# Side-chain edits in a minibinder against RNA-directed RNA polymerase

The target was RNA-directed RNA polymerase.

Target sequence: MNYKITKNDIKLNWHDLLWGYEHHFLGWKDVVNYANKKIIEESNYDESVIELSMIDKTTTFKIEKLLKNIVKEERFYHTDKWLYIILLDLFNKRDELDDPLGKVEEIYENFDYPEEIESFVRYMPNTDDYDPSKHTYEENINRLYSKWENYLISKKEKFID

Starting binder sequence: MTKKQYERKKLELTSKIKGALRVQKRVDQYLVQQVKNILKMASSPEDAAKQIAEAYEFHEEIQARLQKKLDKNIEELIEVVEDEARS

Folding the sequences together gives this model.
């Protein structure tokens, strides 16, 4: 999936950065900027962090190894933070997209079908007592956008520092 | 690959495969519901036929997309199992 984030105000740790870079949600410049921030703000002089700060257009092939040296984690990465970040970015720019609900479908499929967002995936059946045959097409579509927004509101506090 | 890494990778891919199969089943259920609603609400047999054709077209596109990802995960699982068997 090739979706580059337009804006992200959510703080990332190194594991988040590695996962986001590997899945093309972040570019090499985002990684360099993050490394520079860690050197300045946290006085982090880890050799891999310093090398990341020195990456340029011709040395981007080094990034994945350097990030893996820093993370050193072999456990499963829980993707719910990136799911939230991407869905928030999409929602905020939905008026610029031809088919925002189609993008939700792509995200659902690429994140291995997370049940927490199924209620606003256009091709998934309702699990509540809502009857779409009693509403207009526009009303049914607006319901999906409301479910999407409610998801974002409910998750906001989980990812605030 | 260590035995622990192999078992984690195998579990991960198996979970993705099971998720895709679950979603494919629900997408089939969605088509059934769409057809029922079209037959209930359509203004004419010609209108119903047109809407049903469109519903089947979307269903085939969605299922093709889901099947492609399912096939990729199955191929990767086979590769992981075969590589472990050689080591």
């Amino acid at each position: 999936m090739n979706y580059k984030i337009t804006k992200n105000d959510i703080k990332l740790n190194w594991h988040d950065l590695l996962w986001g870079y590997e899945h093309h949600f972040l570019g090499w410049k985002d990684v360099v900027n993050y490394a520079n921030k860690k050197i300045i703000e946290e006085s982090n002089y880890d050799e891999s962090v310093i090398e990341l700060s020195m990456i340029d257009k011709t040395t981007t092939f080094k990034i994945e190894k350097l990030l893996k040296n820093i993370v050193k984690e072999e456990r499963f990465y829980h993707t719910d933070k990136w799911l939230y970040i991407i869905l928030l970015d999409l929602f905020n720019k939905r008026d610029e997209l031809d088919d925002p609900l189609g993008k939700v479908e792509e995200i659902y499929e690429n994140f291995d079908y997370p049940e927490e967002i199924e209620s606003f995936v256009r091709y998934m059946p309702n699990t509540d007592d809502y009857d779409p045959s009693k509403h207009t097409y526009e009303e049914n579509i607006n319901r999906l956008y409301s479910k999407w927004e409610n998801y974002l509101i409910s998750k906001k506090e989980k990812f605030i520092d | 690959m260590t035995k622990k890494q192999y078992e984690r990778k195998k579990l991960e891919l198996t979970s993705k495969i099971k998720g895709a199969l679950r979603v494919q089943k629900r997408v089939d259920q969605y088509l059934v519901q769409q057809v029922k609603n079209i037959l209930k609400m359509a203004s004419s047999p010609e209108d119903a036929a047109k809407q049903i054709a469109e519903a089947y077209e979307f269903h085939e596109e969605i299922q093709a997309r889901l099947q492609k990802k399912l096939d990729k995960n199955i191929e990767e699982l086979i590769e992981v199992v075969e590589d472990e068997a050689r080591s």

All structures and binding effects described here were computed, not measured.

1. The edit R22V replaced an arginine in binder helix 1 that formed salt bridges with target E115 and E118, lay against E115 and hydrogen-bonded to the backbone of Y113. The predicted interface was about as stable as before, so the starting design remained the incumbent, the best so far. Valine made no lasting contact with the target, and the contacts did not explain why losing the arginine cost so little.

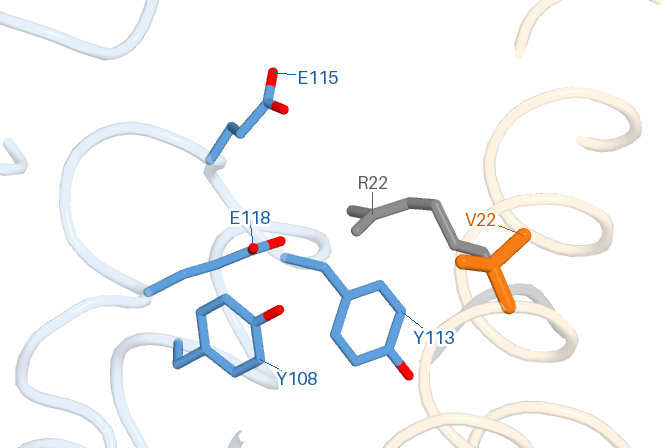
R22V near target Y108, Y113, E115 and E118, with the old side chain in gray, the new one in orange and target residues in blue. Each close-up shows one of several predicted models, with close polar atoms joined by dashes; a bond that most other predictions lack is treated as absent in the text.

2. In binder helix 2, L66I changed a leucine that rested on target E109 and Y113. The variant was expected to bind far more tightly than the incumbent and replaced it. Isoleucine touched only Y113. Elsewhere, binder V23 reached target M124, binder K40 formed a salt bridge with target D131, and binder M41 met target S133, while binder R65 lost its bridge to target E105. Isoleucine branches closer to the backbone than leucine, and that shape may have seated the binder better along its length.

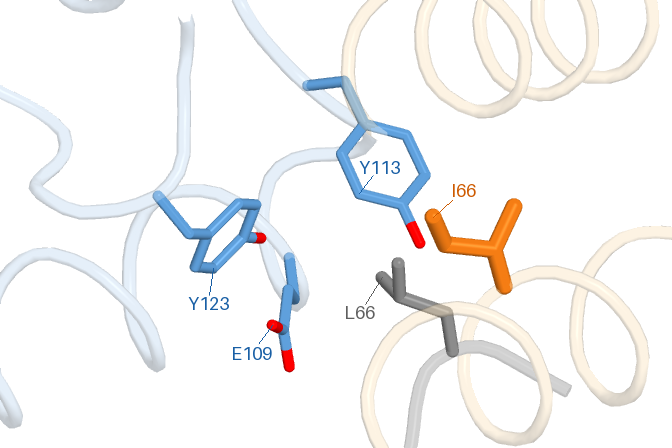
L66I beside target E109, Y113 and Y123.

3. With L66I carried forward, R22N removed the binder arginine that paired with target E115 and E118 and bonded to the Y113 backbone. Against the target, this form was predicted to perform worse than the incumbent, and it was dropped. Asparagine found no stable partner, and binder K69 came away from target Y113, although binder R65 regained its bridge to target E105. A short, neutral side chain probably could not replace the arginine's interactions, though valine's result in the starting design suggested that their value depended on the rest of the binder.

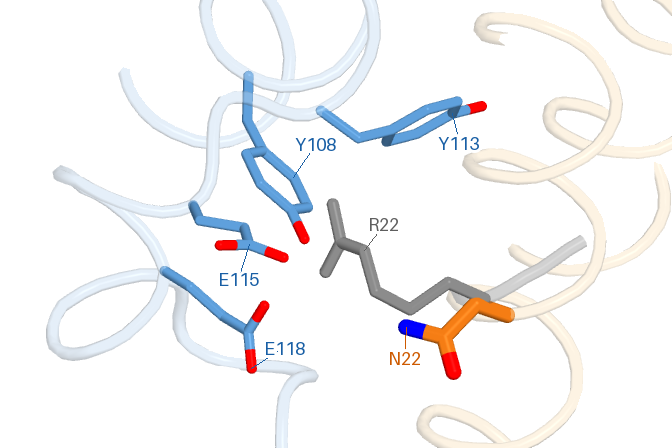
R22N with target Y108, Y113, E115 and E118.

4. This design combined V27I in helix 1 with K69F in helix 2. Binder V27 had leaned on target Y123, while binder K69 had bonded to the backbone of target E109, paired with D112 and lain against Y113. The modelled interface was far less stable, and neither edit was kept. The binder sat in a different pose, with its F69 against target E47, I50 and E51 and its I27 only grazing target I39. Losing the lysine's polar anchoring may have favored the move, but neither edit was tested alone.

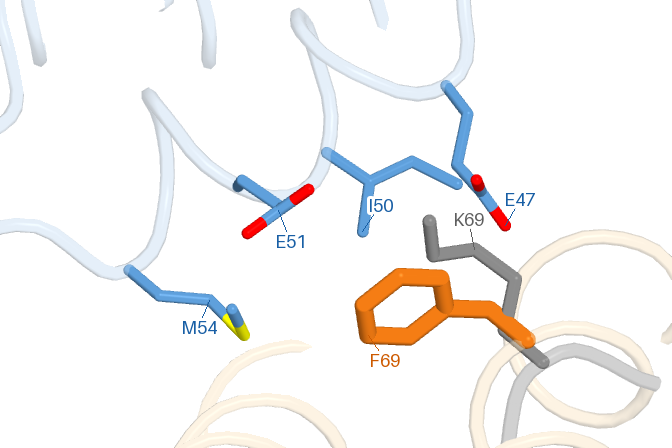
K69F near target E47, I50, E51 and M54, with the old binder laid onto the new pose.

5. The edit Y30M took out a helix 1 tyrosine that hydrogen-bonded to the backbone of target R122 and covered Y123, M124 and P125. The variant was expected to bind about as well as the incumbent, which stayed. Methionine kept only the P125 contact, and the links from binder K40 to target D131 and from binder M41 to target S133 also disappeared. The aromatic ring seemed dispensable here, though the contacts gave no reason why.

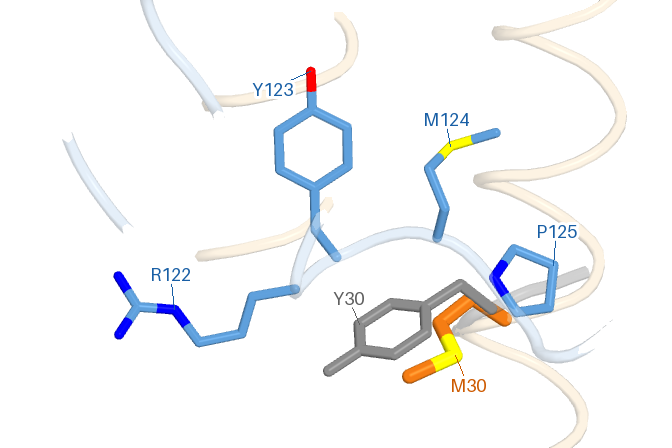
Y30M alongside target R122, Y123, M124 and P125.

6. The edits R8K and I66Y came together. Binder R8, early in helix 1, had touched target E74 and F76 and bonded to the E74 backbone, and binder I66 had rested on target Y113. This form performed far worse than the incumbent in the prediction and was set aside. The new lysine merely brushed target R75. The tyrosine contacted target E109, Y113 and Y123 and hydrogen-bonded to Y123, but binder K69 lost its hold on target E109, D112 and Y113. The bulky ring may have displaced K69, although the edit at position 8 could also have contributed.

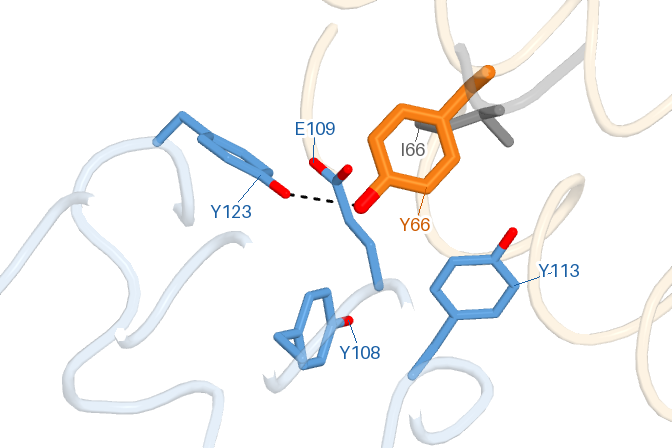
I66Y among target Y108, E109, Y113 and Y123.

7. The pair R8I and R26L replaced arginines in helix 1 with hydrophobic residues. Binder R8 had engaged target E74 and F76, and binder R26 had formed a salt bridge with target E118 while lying across M124 and P125. The interface was computed to be far less stable, so the incumbent stood. The binder could not be placed reliably, leaving no new contacts to interpret. Removing a charged partner of target E118 was one possible cause, but it could not be separated from the effect of R8I.

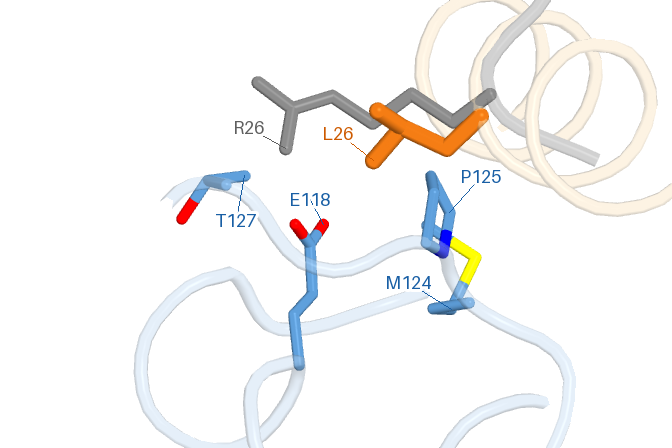
R26L near target E118, M124, P125 and T127, with the variant laid onto the earlier design's pose.

8. The edit E12K reversed the charge of a helix 1 residue that touched target F76. The variant was predicted to bind about as tightly as the incumbent and was not adopted. Lysine made no persistent contact with the target. A glutamate against a phenylalanine ring offers no charge pairing, so there was probably little to lose.

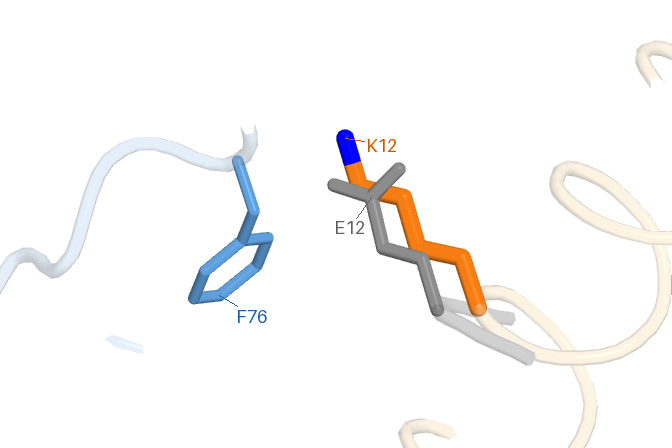
E12K next to target F76.

9. In R22H, histidine replaced the binder arginine that bridged to target E115 and E118 and bonded to the Y113 backbone. Against the target, this form was computed to do worse than the incumbent, and it was discarded. Histidine only skimmed E118, while binder R26 gained a hydrogen bond to the backbone of target P125. Being shorter than arginine and mostly uncharged, histidine probably shared asparagine's difficulty in engaging the acidic patch from this version of the binder.

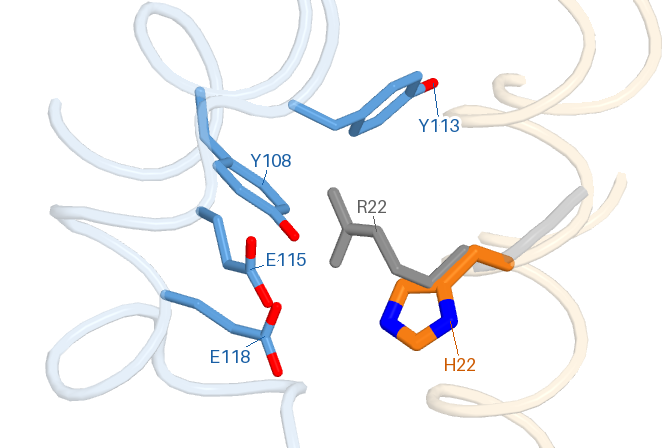
R22H with target Y108, Y113, E115 and E118.

10. The edit V27T put a hydroxyl in place of a methyl group on the binder valine that contacted target Y123. The modelled interface was about as stable as before, and the incumbent was retained. Threonine still lay against Y123. Binder R65 and K69 gained packing against target E109, while binder K40 lost its bridge to target D131. Threonine has nearly the shape of valine, which suggested that fit mattered more here than a wholly nonpolar surface.

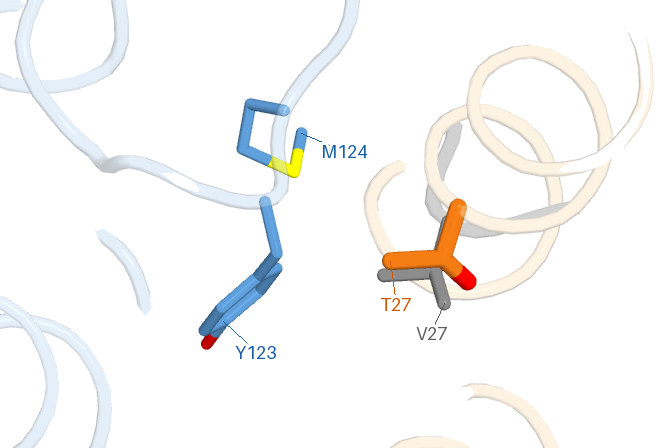
V27T beside target Y123 and M124.

11. Farther along helix 1, N37L changed an asparagine that touched target S133. The variant was expected to bind more tightly than the incumbent, and N37L was carried forward with L66I. Leucine reached target P132 as well as S133, and binder K40 also settled against S133, although binder V23 lost contact with target M124. A proline ring presents a nonpolar surface, which likely suited leucine better than a polar amide.

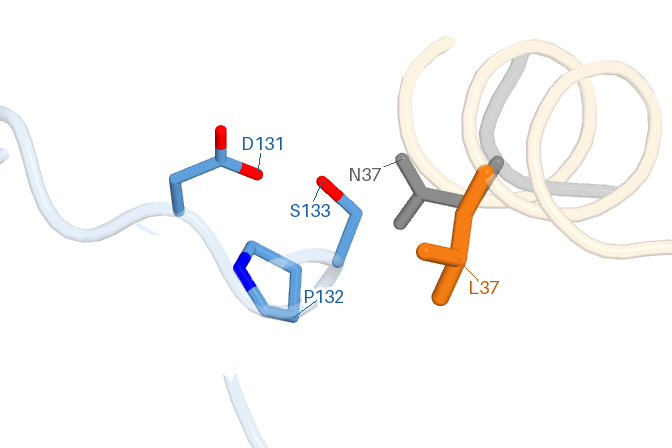
N37L near target D131, P132 and S133.

12. This design paired R8L with V23A, both in helix 1. In the incumbent, binder R8 touched only target F76, and binder V23 sat against target Y108 and Y113. The new form was predicted to perform better and became the incumbent with both edits. Leucine lay against target R75 and F76, and alanine kept the Y113 contact. Binder L11, A20 and R26 gained packing against target F76, Y113 and E118, respectively, while binder R22 lost its bond to the target Y113 backbone. Leucine may have suited the aromatic ring, and alanine may have let the helix sit closer, but neither could be credited alone.

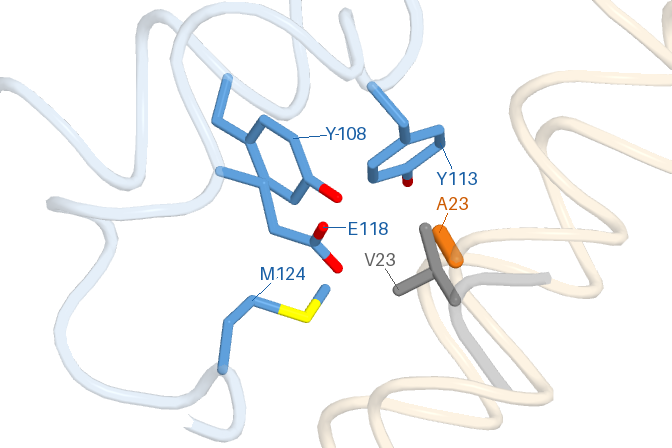
V23A among target Y108, Y113, E118 and M124.

13. The edits R26K and V27T altered neighbors in helix 1. Binder R26 had contacted target E118 and P125, forming a salt bridge with the former, and binder V27 had touched target Y123 and M124. The predicted stability of the interface was about unchanged, and neither edit was kept. Lysine lay along target E118, M124 and P125 without the salt bridge, threonine preserved valine's contacts, and binder Q33 gained packing against target N126. A long, positive side chain at position 26 apparently sufficed even without a direct ion pair.

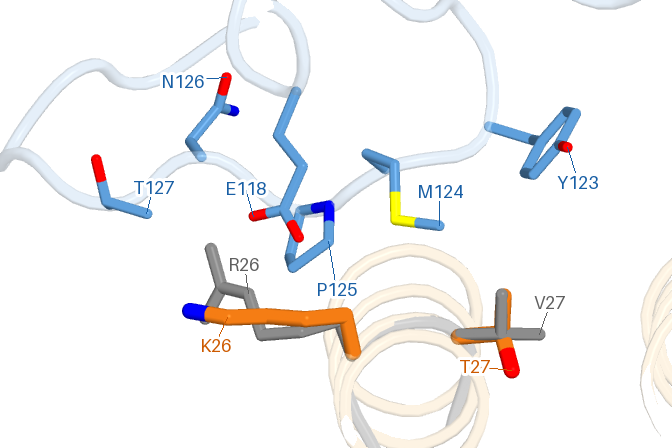
R26K and V27T with target E118, Y123, M124, P125, N126 and T127.

14. The edit M41V shortened a helix 1 methionine that rested on target S133. The variant was expected to bind about as well as the incumbent, so methionine stayed. Valine touched the same serine, suggesting that this contact at the edge of the interface did not need a long side chain.

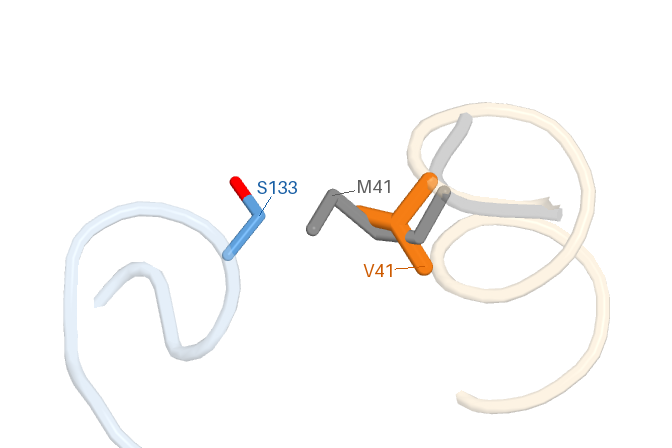
M41V next to target S133.

15. The edits L11M and R22H were made together. Binder L11 had lain against target F76, and binder R22 had touched target E115 and formed salt bridges with E115 and E118. In the prediction, this form performed on a par with the incumbent and did not replace it. Methionine kept the F76 contact, as might be expected of a similar hydrophobic residue. Histidine stayed against E115 without the salt bridges, so either they mattered less by now or L11M made up for them.

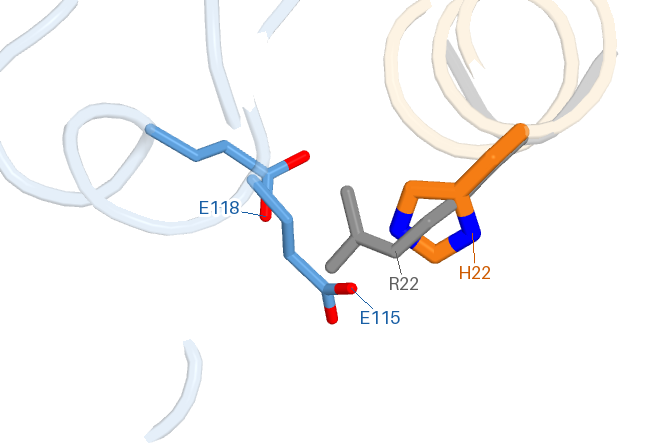
R22H beside target E115 and E118.

16. This design combined L37A in helix 1 with F58D in helix 2. Binder L37 had covered target P132 and S133, and binder F58 had touched target Y123. The computed interface was roughly as stable as before, and the incumbent held. Alanine scarcely reached S133, aspartate had no lasting target contact, and binder K40 no longer lay against S133. The contacts did not explain this tolerance, which cautioned against treating L37 as essential despite its earlier benefit.

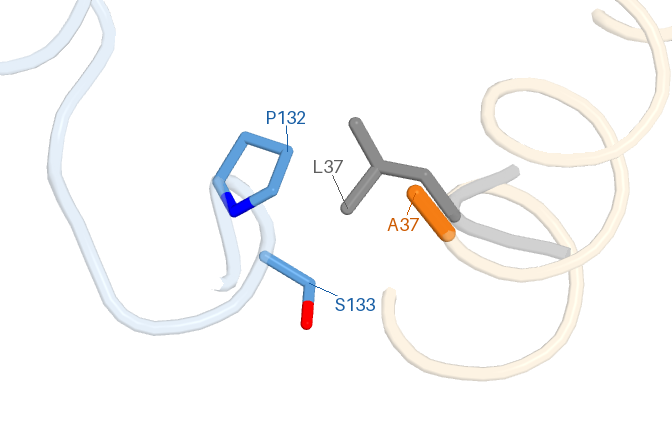
L37A near target P132 and S133.

17. The edit R22H was made alone in the incumbent, whose arginine paired with target E115 and E118. The variant was predicted to bind about as tightly as the incumbent, and arginine was retained. Histidine lay against E115 and hydrogen-bonded to it, so its tolerance did not require L11M. The same edit had been unfavorable in design 9. The intervening edits may have repositioned this part of the helix or reduced its reliance on the arginine.

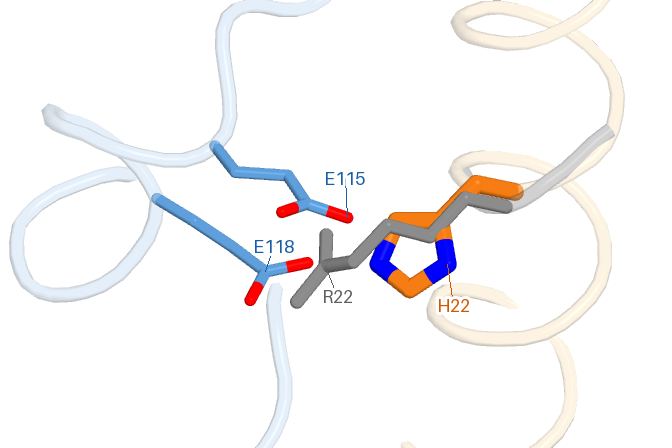
R22H with target E115 and E118.

Design 12 was the best overall. It carried L66I, N37L, R8L and V23A, had a confidently modelled interface, and was predicted to bind far better than the starting design.

Final binder sequence: MTKKQYELKKLELTSKIKGALRAQKRVDQYLVQQVKLILKMASSPEDAAKQIAEAYEFHEEIQARIQKKLDKNIEELIEVVEDEARS

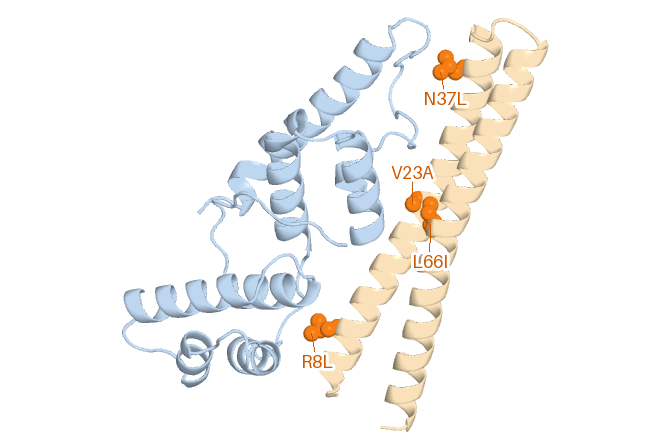
The whole final complex, with the target in pale blue, the binder in pale orange and the side chains that differ from the start as orange spheres.

The predictions favored a binder that laid helix 1 along the target from F76 to S133, with helix 2 adding support around target Y113 and Y123. Compact nonpolar side chains suited Y113, which was met by binder A20, A23 and I66. Isoleucine at position 66 gave the largest predicted gain from a single edit. Toward the ends of helix 1, the predictions favored leucine at binder position 37, against target P132 and S133, and at position 8, against target R75 and F76, although the latter was tested only together with V23A. Binder position 27 accepted either valine or threonine against target Y123.

Around this packing, the favored design met the target's acidic residues with long, positive side chains. Binder K16 and K69 paired with target D112, binder R65 with target E109, binder R22 and R26 with the target's E115 and E118 patch, and binder K40 with target D131. Not all of these were tested, and the need for R22 varied with the surrounding sequence. Binder positions 11, 12, 30, 41 and 58 tolerated the replacements tried.

The predictions argued for avoiding aromatic residues at binder positions 66 and 69 and a hydrophobic replacement at position 26, with the caution that each came with a second edit. They also gave little support to judging a side chain by its own contacts alone: I66 touched less of the target than the leucine it replaced, yet the binder as a whole was predicted to hold far better.